# Fitting a minibinder to the helical face of a bacterial cytotoxin

The site on this bacterial cytotoxin posed a problem of mixed chemistry. One helical stretch carried greasy side chains (F24, I28, I29, L30, I32) between the charges of E22, E25 and K26 and the hydroxyl of S33, with I3, R5 and F73 on nearby strands. A binder had to cover the grease without burying polar groups unpartnered.

Target sequence: MKIVRTDAFKKDFEKLPKTIQEKFEKKIILFISNIKHPSLRVKKMKGHKNRWEASIDMFYRFTFEIHQDFYLFRRIGPHDDVLKRL

Starting binder, 91 residues: MSLSEHIKSNPKSRKYLKDLAKEVEKLEKKGASEEKVEDLFLSFLGKVRAKNWNELKKIIPKVKKIIAKVLKKGKKGTLAAKIIAVLLEDQ

Co-folded model of the target and the binder:
């Protein structure tokens, strides 16, 4: 399955501390290998039709949609910011 | 730049590859699970900061298949070499 990123995701990513960018790079390897990997803590977001969250660490998350042929990565950042922004 | 080119051209990544080979051999001798060997391999990919996600989507399933085959039916002591062959081939 392909991974597509929104413009918002790309801008969010550029704002992240370098340490969080590096953590995400490691998490994306796990995501590509197995989306159900326990450390990703993938959860469906309540109140949304097709919105999922995954953990980078205790404080940082990214959100995505699951489509037939691709994942759409929407936002990345601190937990509270990601949950408020679509 | 491909993962193979990065590993060949970067001394740190070459060291990480040597470390991976040694640790894979240890796990194979101990009869470790496929999951433990897979986790070790995925950790290596993180250490070398593999950036090309499309390439990783091809490489990761190939290595997982090799791990499963060698641990189930393969010749003992061949796992590290087979993983390295995939990592150093041009994709």
């Amino acid at each position: 399955m392909k991974i597509v990123r929104t413009d918002a995701f790309k801008k969010d990513f550029e704002k992240l501390p370098k340490t969080i960018q590096e953590k995400f790079e490691k998490k994306i390897i796990l995501f590509i290998s197995n989306i159900k990997h326990p450390s990703l803590r993938v959860k469906k977001m309540k109140g949304h039709k097709n919105r999922w969250e995954a953990s980078i660490d205790m404080f940082y998350r990214f959100t995505f949609e699951i489509h037939q042929d691709f994942y759409l990565f929407r936002r990345i950042g601190p937990h509270d910011d990601v949950l408020k922004r679509l | 730049m491909s993962l193979s080119e990065h590993i060949k051209s970067n001394p740190k990544s070459r060291k990480y590859l040597k470390d991976l080979a040694k640790e894979v051999e240890k796990l194979e001798k101990k009869g470790a699970s496929e999951e433990k060997v897979e986790d070790l391999f995925l950790s290596f990919l993180g250490k070398v900061r593999a950036k090309n996600w499309n390439e990783l989507k091809k490489i990761i399933p190939k290595v997982k298949k090799i791990i499963a085959k060698v641990l189930k039916k393969g010749k003992k002591g061949t796992l590290a070499a087979k993983i390295i062959a995939v990592l150093l081939e041009d994709q």

The binder met this surface with helix 3, helix 4 and the loop between them. All structures and binding outcomes here are predictions, with no experiment behind them. Each candidate was made from, and compared with, the best design so far, called the template.

## The loop and its flanking helices

The first candidate combined L45R and R49N. The binder's L45 had rested on the target's I29, and R49 had formed salt bridges with the target's E22 and E25. The predicted call was much weaker binding. No reliable pose emerged, plausibly because a charge had arrived at a greasy contact while another had left the acids.

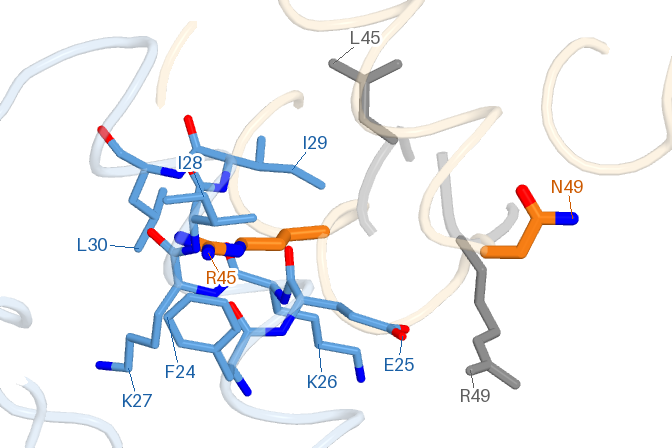
L45R and R49N overlaid on the template's pose near target E25 and I29, with old side chains gray, new ones orange and target residues blue. Dashes in these pictures mark polar contacts in a single prediction; a bond that most other predictions lack is treated as absent in the text.

Next came L56M and K64R in helix 4. L56 had lain against the target's I32, while K64 had hydrogen-bonded to the target's S33, including its backbone. If tested, this candidate should fall far behind the template. It could not be placed with confidence, so why such conservative changes cost so much remained unclear.

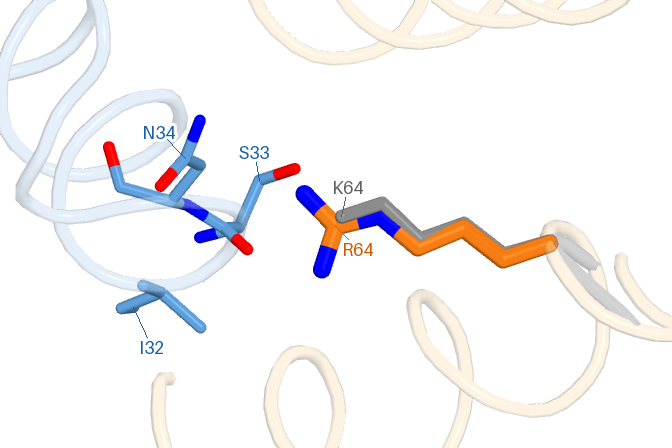
K64R overlaid on the template's pose near target I32, S33 and N34.

E5Q and K57G followed. The binder's E5, in helix 1, had no lasting target contact, and K57, in helix 4, had only grazed the target's M1, K2, I3 and I32. Modelled in complex, this candidate seemed a much stronger binder, and it became the template. Q5 stayed out of contact, G57 brushed I32, and the binder's L42 left the target's L30. The contacts did not explain the gain; removing a lysine near the target's K2 may have helped, but neither change was tried alone.

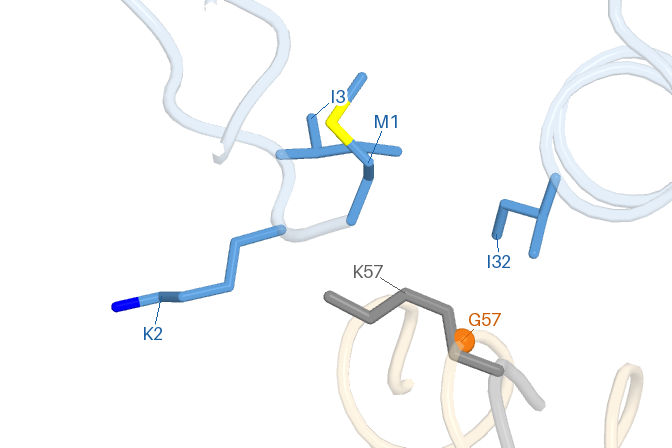
K57G beside target M1, K2, I3 and I32.

## Contacts along the target's helix

L42N and L56F replaced a helix 3 leucine touching the target's I29 and S33 and the helix 4 leucine on its I32. Predicted recognition was far poorer than the template's. N42 kept I29 and hydrogen-bonded to S33, while F56 moved from I32 to I29. The binder's W53 lost the target's I3, and K64 lost one bond to S33. The new hydrogen bond apparently could not pay for the disturbed packing.

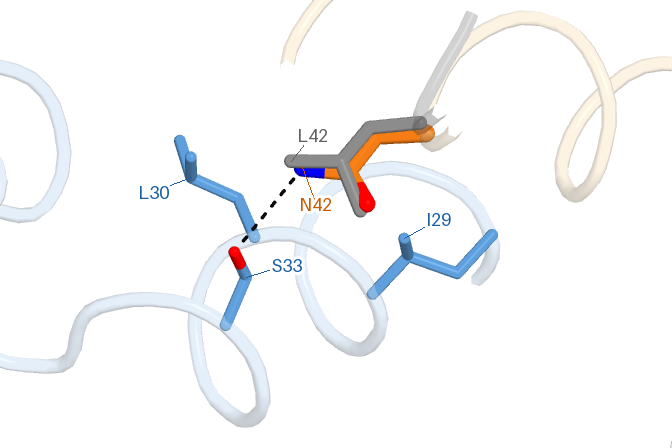
L42N beside target I29, L30 and S33.

R49H and I60W changed the loop arginine, now paired with the target's E25 alone, and a helix 4 isoleucine on the target's I32 and S33. The binder was expected to hold much less tightly. H49 hydrogen-bonded to E25, and W60 lay on I29 and L30. The pose shifted: the binder's D39 gained a salt bridge to the target's K26, but K51 lost its bridge to E25 and L56 left I32. The bulky ring may have forced this less favorable register.

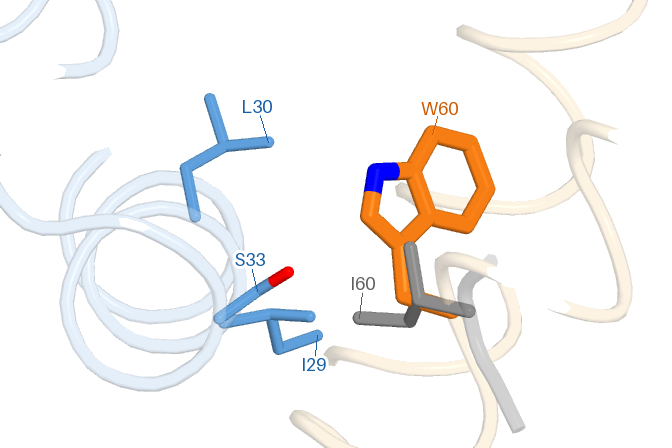
I60W near target I29, L30 and S33, with the old binder overlaid on the new pose.

I60L and K64L altered the same isoleucine and the lysine bonded to the target's S33. The prediction was a large loss of binding, with no dependable pose. A leucine side chain cannot donate hydrogen bonds, so S33 probably lost a partner, though the reshaping at position 60 may also have mattered.

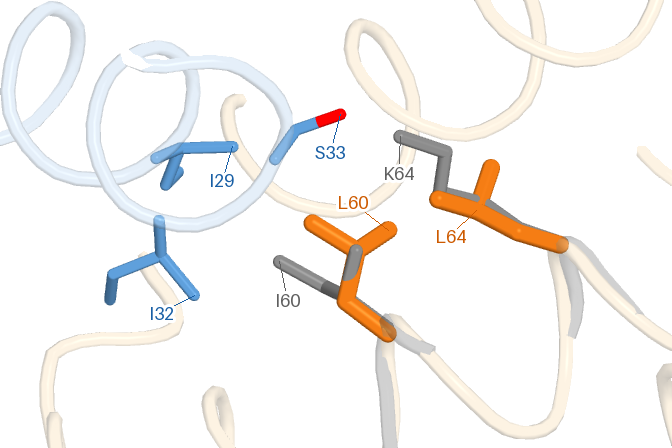
I60L and K64L overlaid on the template's pose near target I29, I32 and S33.

R49A and L56R involved the binder's contacts with the target's E25 and I32, respectively. In a test, this candidate should trail the template badly. No convincing complex formed. Net charge was unchanged, but an arginine had in effect moved from an acid to a hydrocarbon, a likely mismatch.

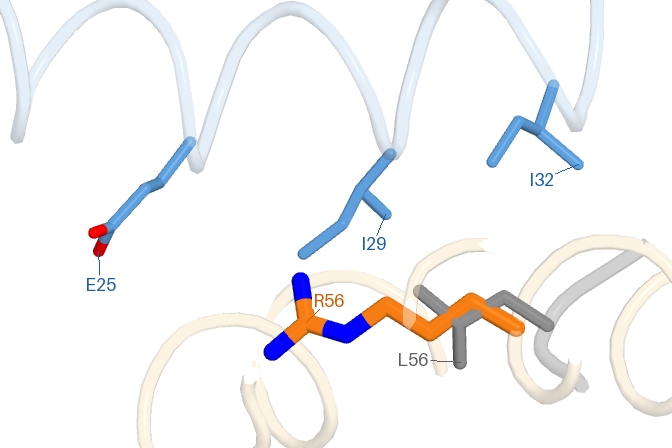
L56R overlaid on the template's pose near target E25, I29 and I32.

L42Y and R49Q changed the leucine on the target's I29 and S33 and the arginine on its E25. In the model this seemed a far weaker binder, without a settled pose. Glutamine cannot form a salt bridge, and tyrosine may have been too large for the leucine's place.

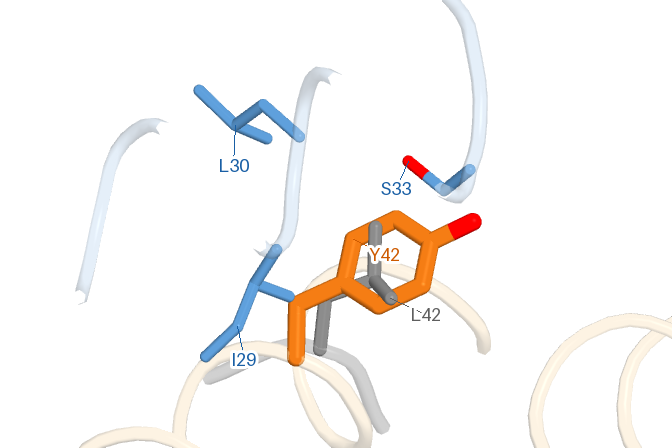
L42Y near target I29, L30 and S33.

## The loop lysine and its neighbors

K51R and I60L changed a loop lysine salt-bridged to the target's E25 and the isoleucine on its I32 and S33. Computed recognition fell far below the template's. R51 kept the bridge and reached the target's F13, but L60 held only S33, and the binder's W53 lost the target's I3. Leucine branches farther from the backbone than isoleucine, which may have loosened helix 4.

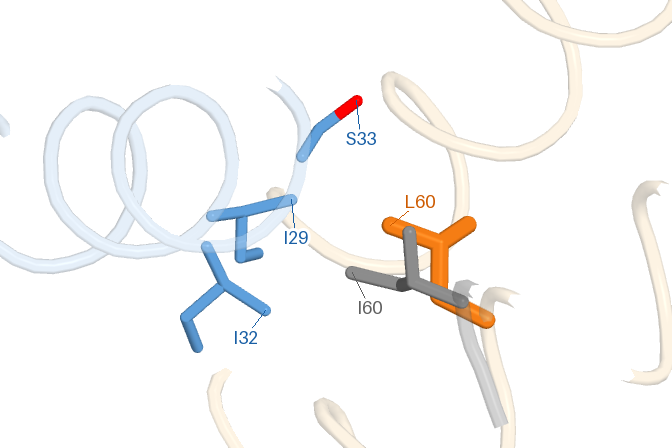
I60L beside target I29, I32 and S33.

G46L and K51Y replaced a helix 3 glycine that skimmed the target's I29 and the lysine paired with its E25. Much looser binding was expected. L46 covered the target's K26 and I29, Y51 also lay on I29, and the binder's W53 reached the target's F9. However, the lysine's bridge was gone, L45 left I29, and K64 lost one bond to S33. The newcomers may have displaced useful packing.

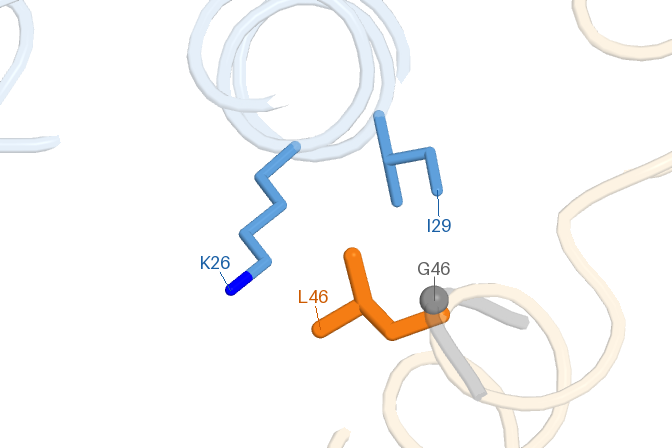
G46L beside target K26 and I29.

R49A and K51I exchanged both loop residues paired with the target's E25. The call was sharply reduced predicted binding. Neither replacement kept a lasting contact. The binder's W53 gained a hydrogen bond to E25, evidently a poor substitute for positive charge.

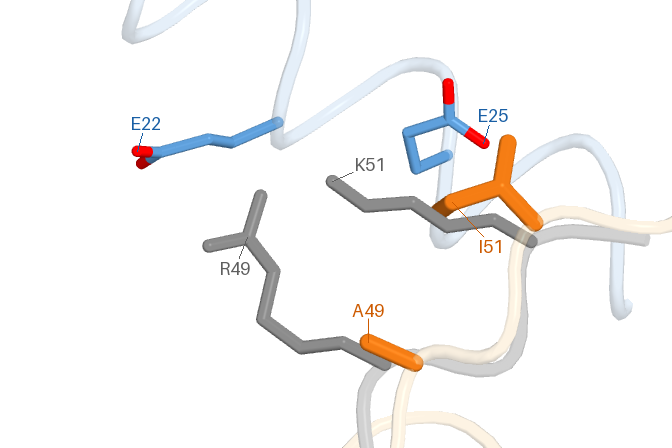
R49A and K51I near target E22 and E25.

## Where the target's helix meets its strands

K51Y was then paired with W53M. K51 had bridged to the target's E25, and W53, in helix 4, had spread across the target's I3, R5, F24, I28, I32 and F73. If measured, this candidate should land well behind the template. M53 kept I3, R5, F24 and I28, while Y51 merely brushed I29. The binder's R49 regained the target's E22, and K64 lost one bond to S33. Either the missing lysine or the smaller side chain at 53 could have been responsible.

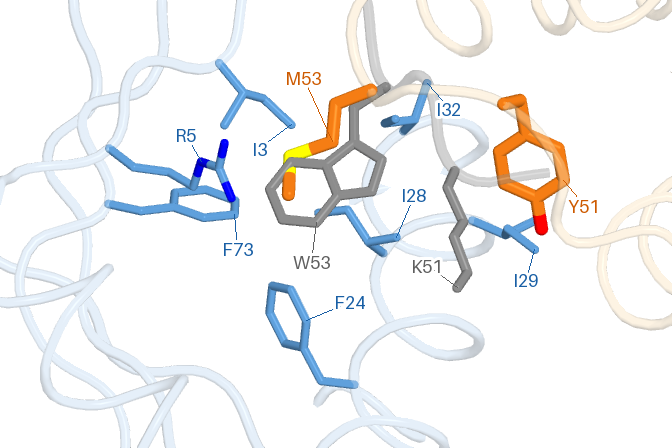
W53M and K51Y among target I3, R5, F24, I28, I29, I32 and F73.

G46M and W53M changed the glycine skimming the target's I29 and that same broadly packed tryptophan. The modelled complex suggested a much stronger binder, and this became the template. M46 stretched over the target's K26, I29 and L30, and M53 again held I3, R5, F24 and I28. The binder's K51 now lay against E25 as well as bridging to it, and I60 gained I29, although K64 kept only its bond to the S33 backbone.

Flexible methionines may have filled the interface while leaving the loop's charges in place. Neither was tried alone, but the earlier setbacks with G46L and W53M had both included K51Y, which cast suspicion on that tyrosine.

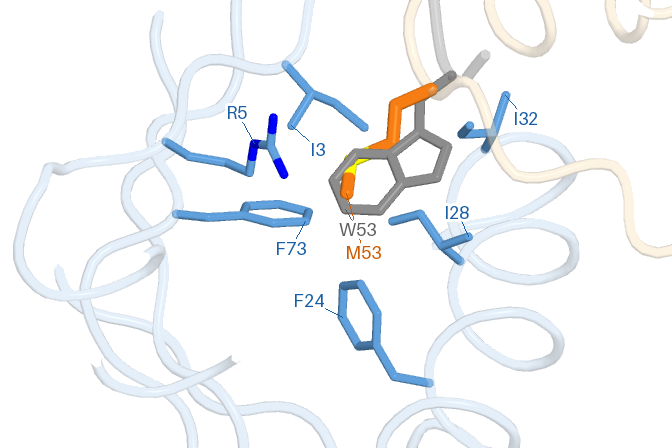
W53M among target I3, R5, F24, I28, I32 and F73.

## The charged rim and the serine end

L42Y and R49N revisited the leucine on the target's I29 and S33 and the arginine on its E25. Recognition was predicted to be far worse than the template's, and no trustworthy pose appeared. As before, a bulky ring came with a neutral amide, and their effects could not be separated.

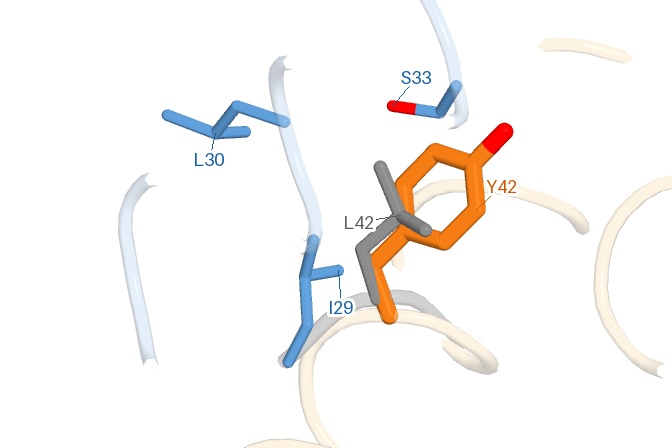
L42Y near target I29, L30 and S33.

R49Y and K51E changed both of the binder's partners for the target's E25. The candidate was expected to bind far less tightly, and its placement was uncertain. With both positive charges gone and a carboxylate added, the loop probably repelled the target's acids.

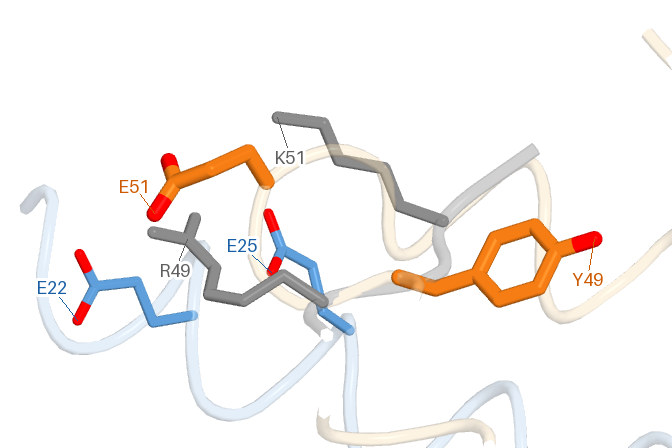
R49Y and K51E overlaid on the template's pose near target E22 and E25.

L42M and K64E altered the leucine on the target's I29 and S33 and the lysine bonded to the S33 backbone. The prediction called for much weaker binding, with no firm pose. Glutamate cannot donate a hydrogen bond to a backbone carbonyl, a plausible cause, though the methionine may have contributed.

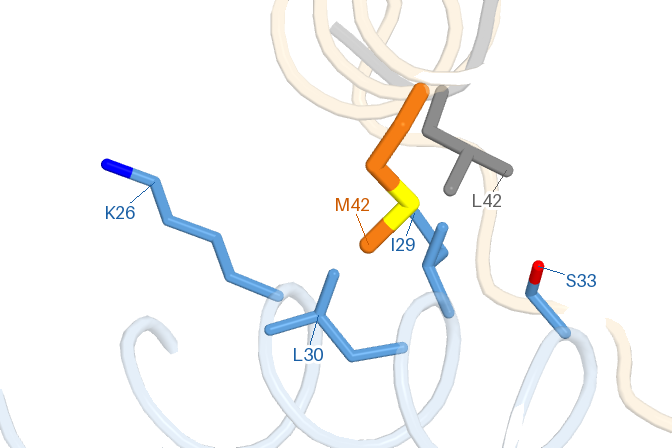
L42M overlaid on the template's pose near target K26, I29, L30 and S33.

K51L and K64R replaced the lysines on the target's E25 and S33. If tested, the pair should finish far behind the template. Again the binder found no reliable placement. Leucine could not supply the salt bridge, and K64R had now appeared in two such candidates, hinting that charge alone was insufficient at 64.

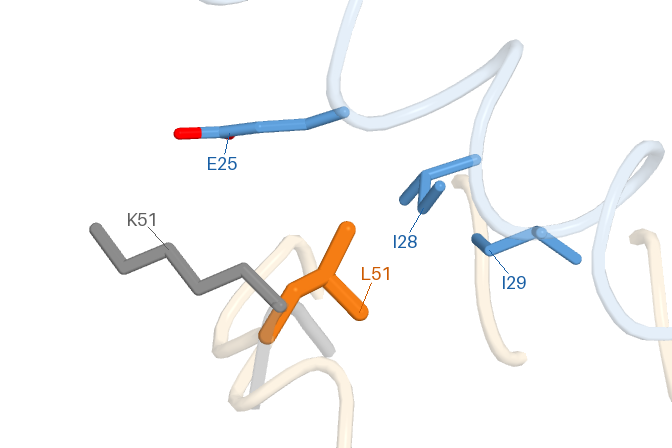
K51L near target E25, I28 and I29.

A50L and K51S changed a loop alanine that grazed the target's I29 and the lysine on its E25. As modelled, this seemed a weaker binder, though the drop was less severe. Neither new residue held a steady contact. The binder's R49 gained the target's E22, K64 regained its second bond to S33, and L56 moved from I32 to I29. These adjustments may have partly offset the lost bridge.

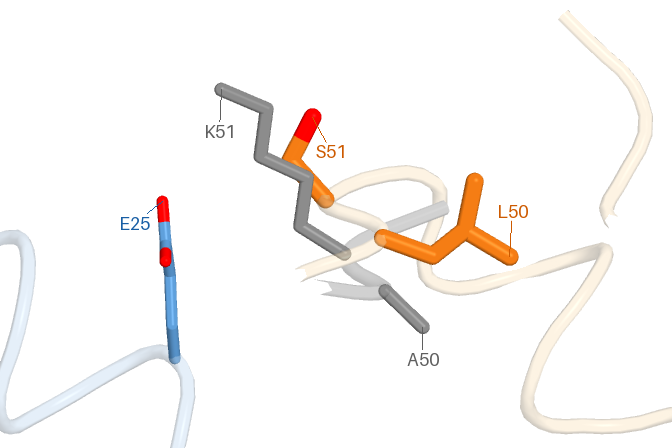
A50L and K51S near target E25.

L42I and K51R changed the leucine on the target's I29 and S33 and the lysine on its E25. Predicted recognition was plainly poorer than the template's. Both replacements kept those contacts, yet the binder's M46 and I60 each lost I29. Small differences in shape seemed to spread to neighboring packing.

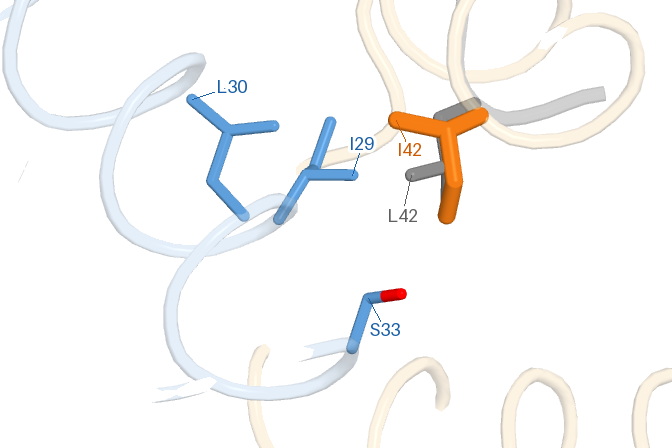
L42I beside target I29, L30 and S33.

## What the site asks of a binder

The best design carried E5Q, G46M, W53M and K57G. It had a confidently modelled interface and was predicted to bind far better than the start.

Final binder: MSLSQHIKSNPKSRKYLKDLAKEVEKLEKKGASEEKVEDLFLSFLMKVRAKNMNELGKIIPKVKKIIAKVLKKGKKGTLAAKIIAVLLEDQ

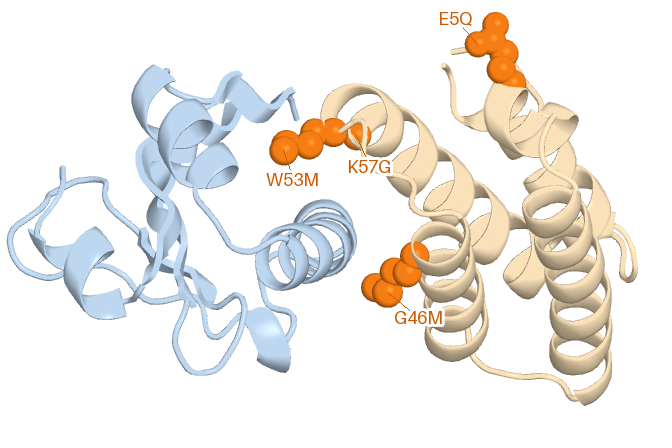
The whole final complex, with the target pale blue, the binder pale orange and side chains that differ from the start as orange spheres.

The predictions favored aliphatic cover along the target's helix: binder L42, L45, M46 and I60 around I29, with L56 and I60 on I32. Methionine at 53 suited the target's I3, R5, F24 and I28, at least alongside M46. Glycine at 57 was favored together with Q5. At the polar ends, the preferred arrangement placed binder R49 and K51 on the target's E25, and K64 on the S33 backbone.

Because changes always came in pairs, individual verdicts remain inferences. The predictions argued against removing or reversing the loop's positive charges, putting arginine on the greasy patch, and adding aromatic rings at 42, 56 or 60. Even conservative swaps at 42, 51, 56, 60 and 64 appeared only in candidates predicted to bind worse, so the site seemed to ask for a close match in shape as well as chemistry.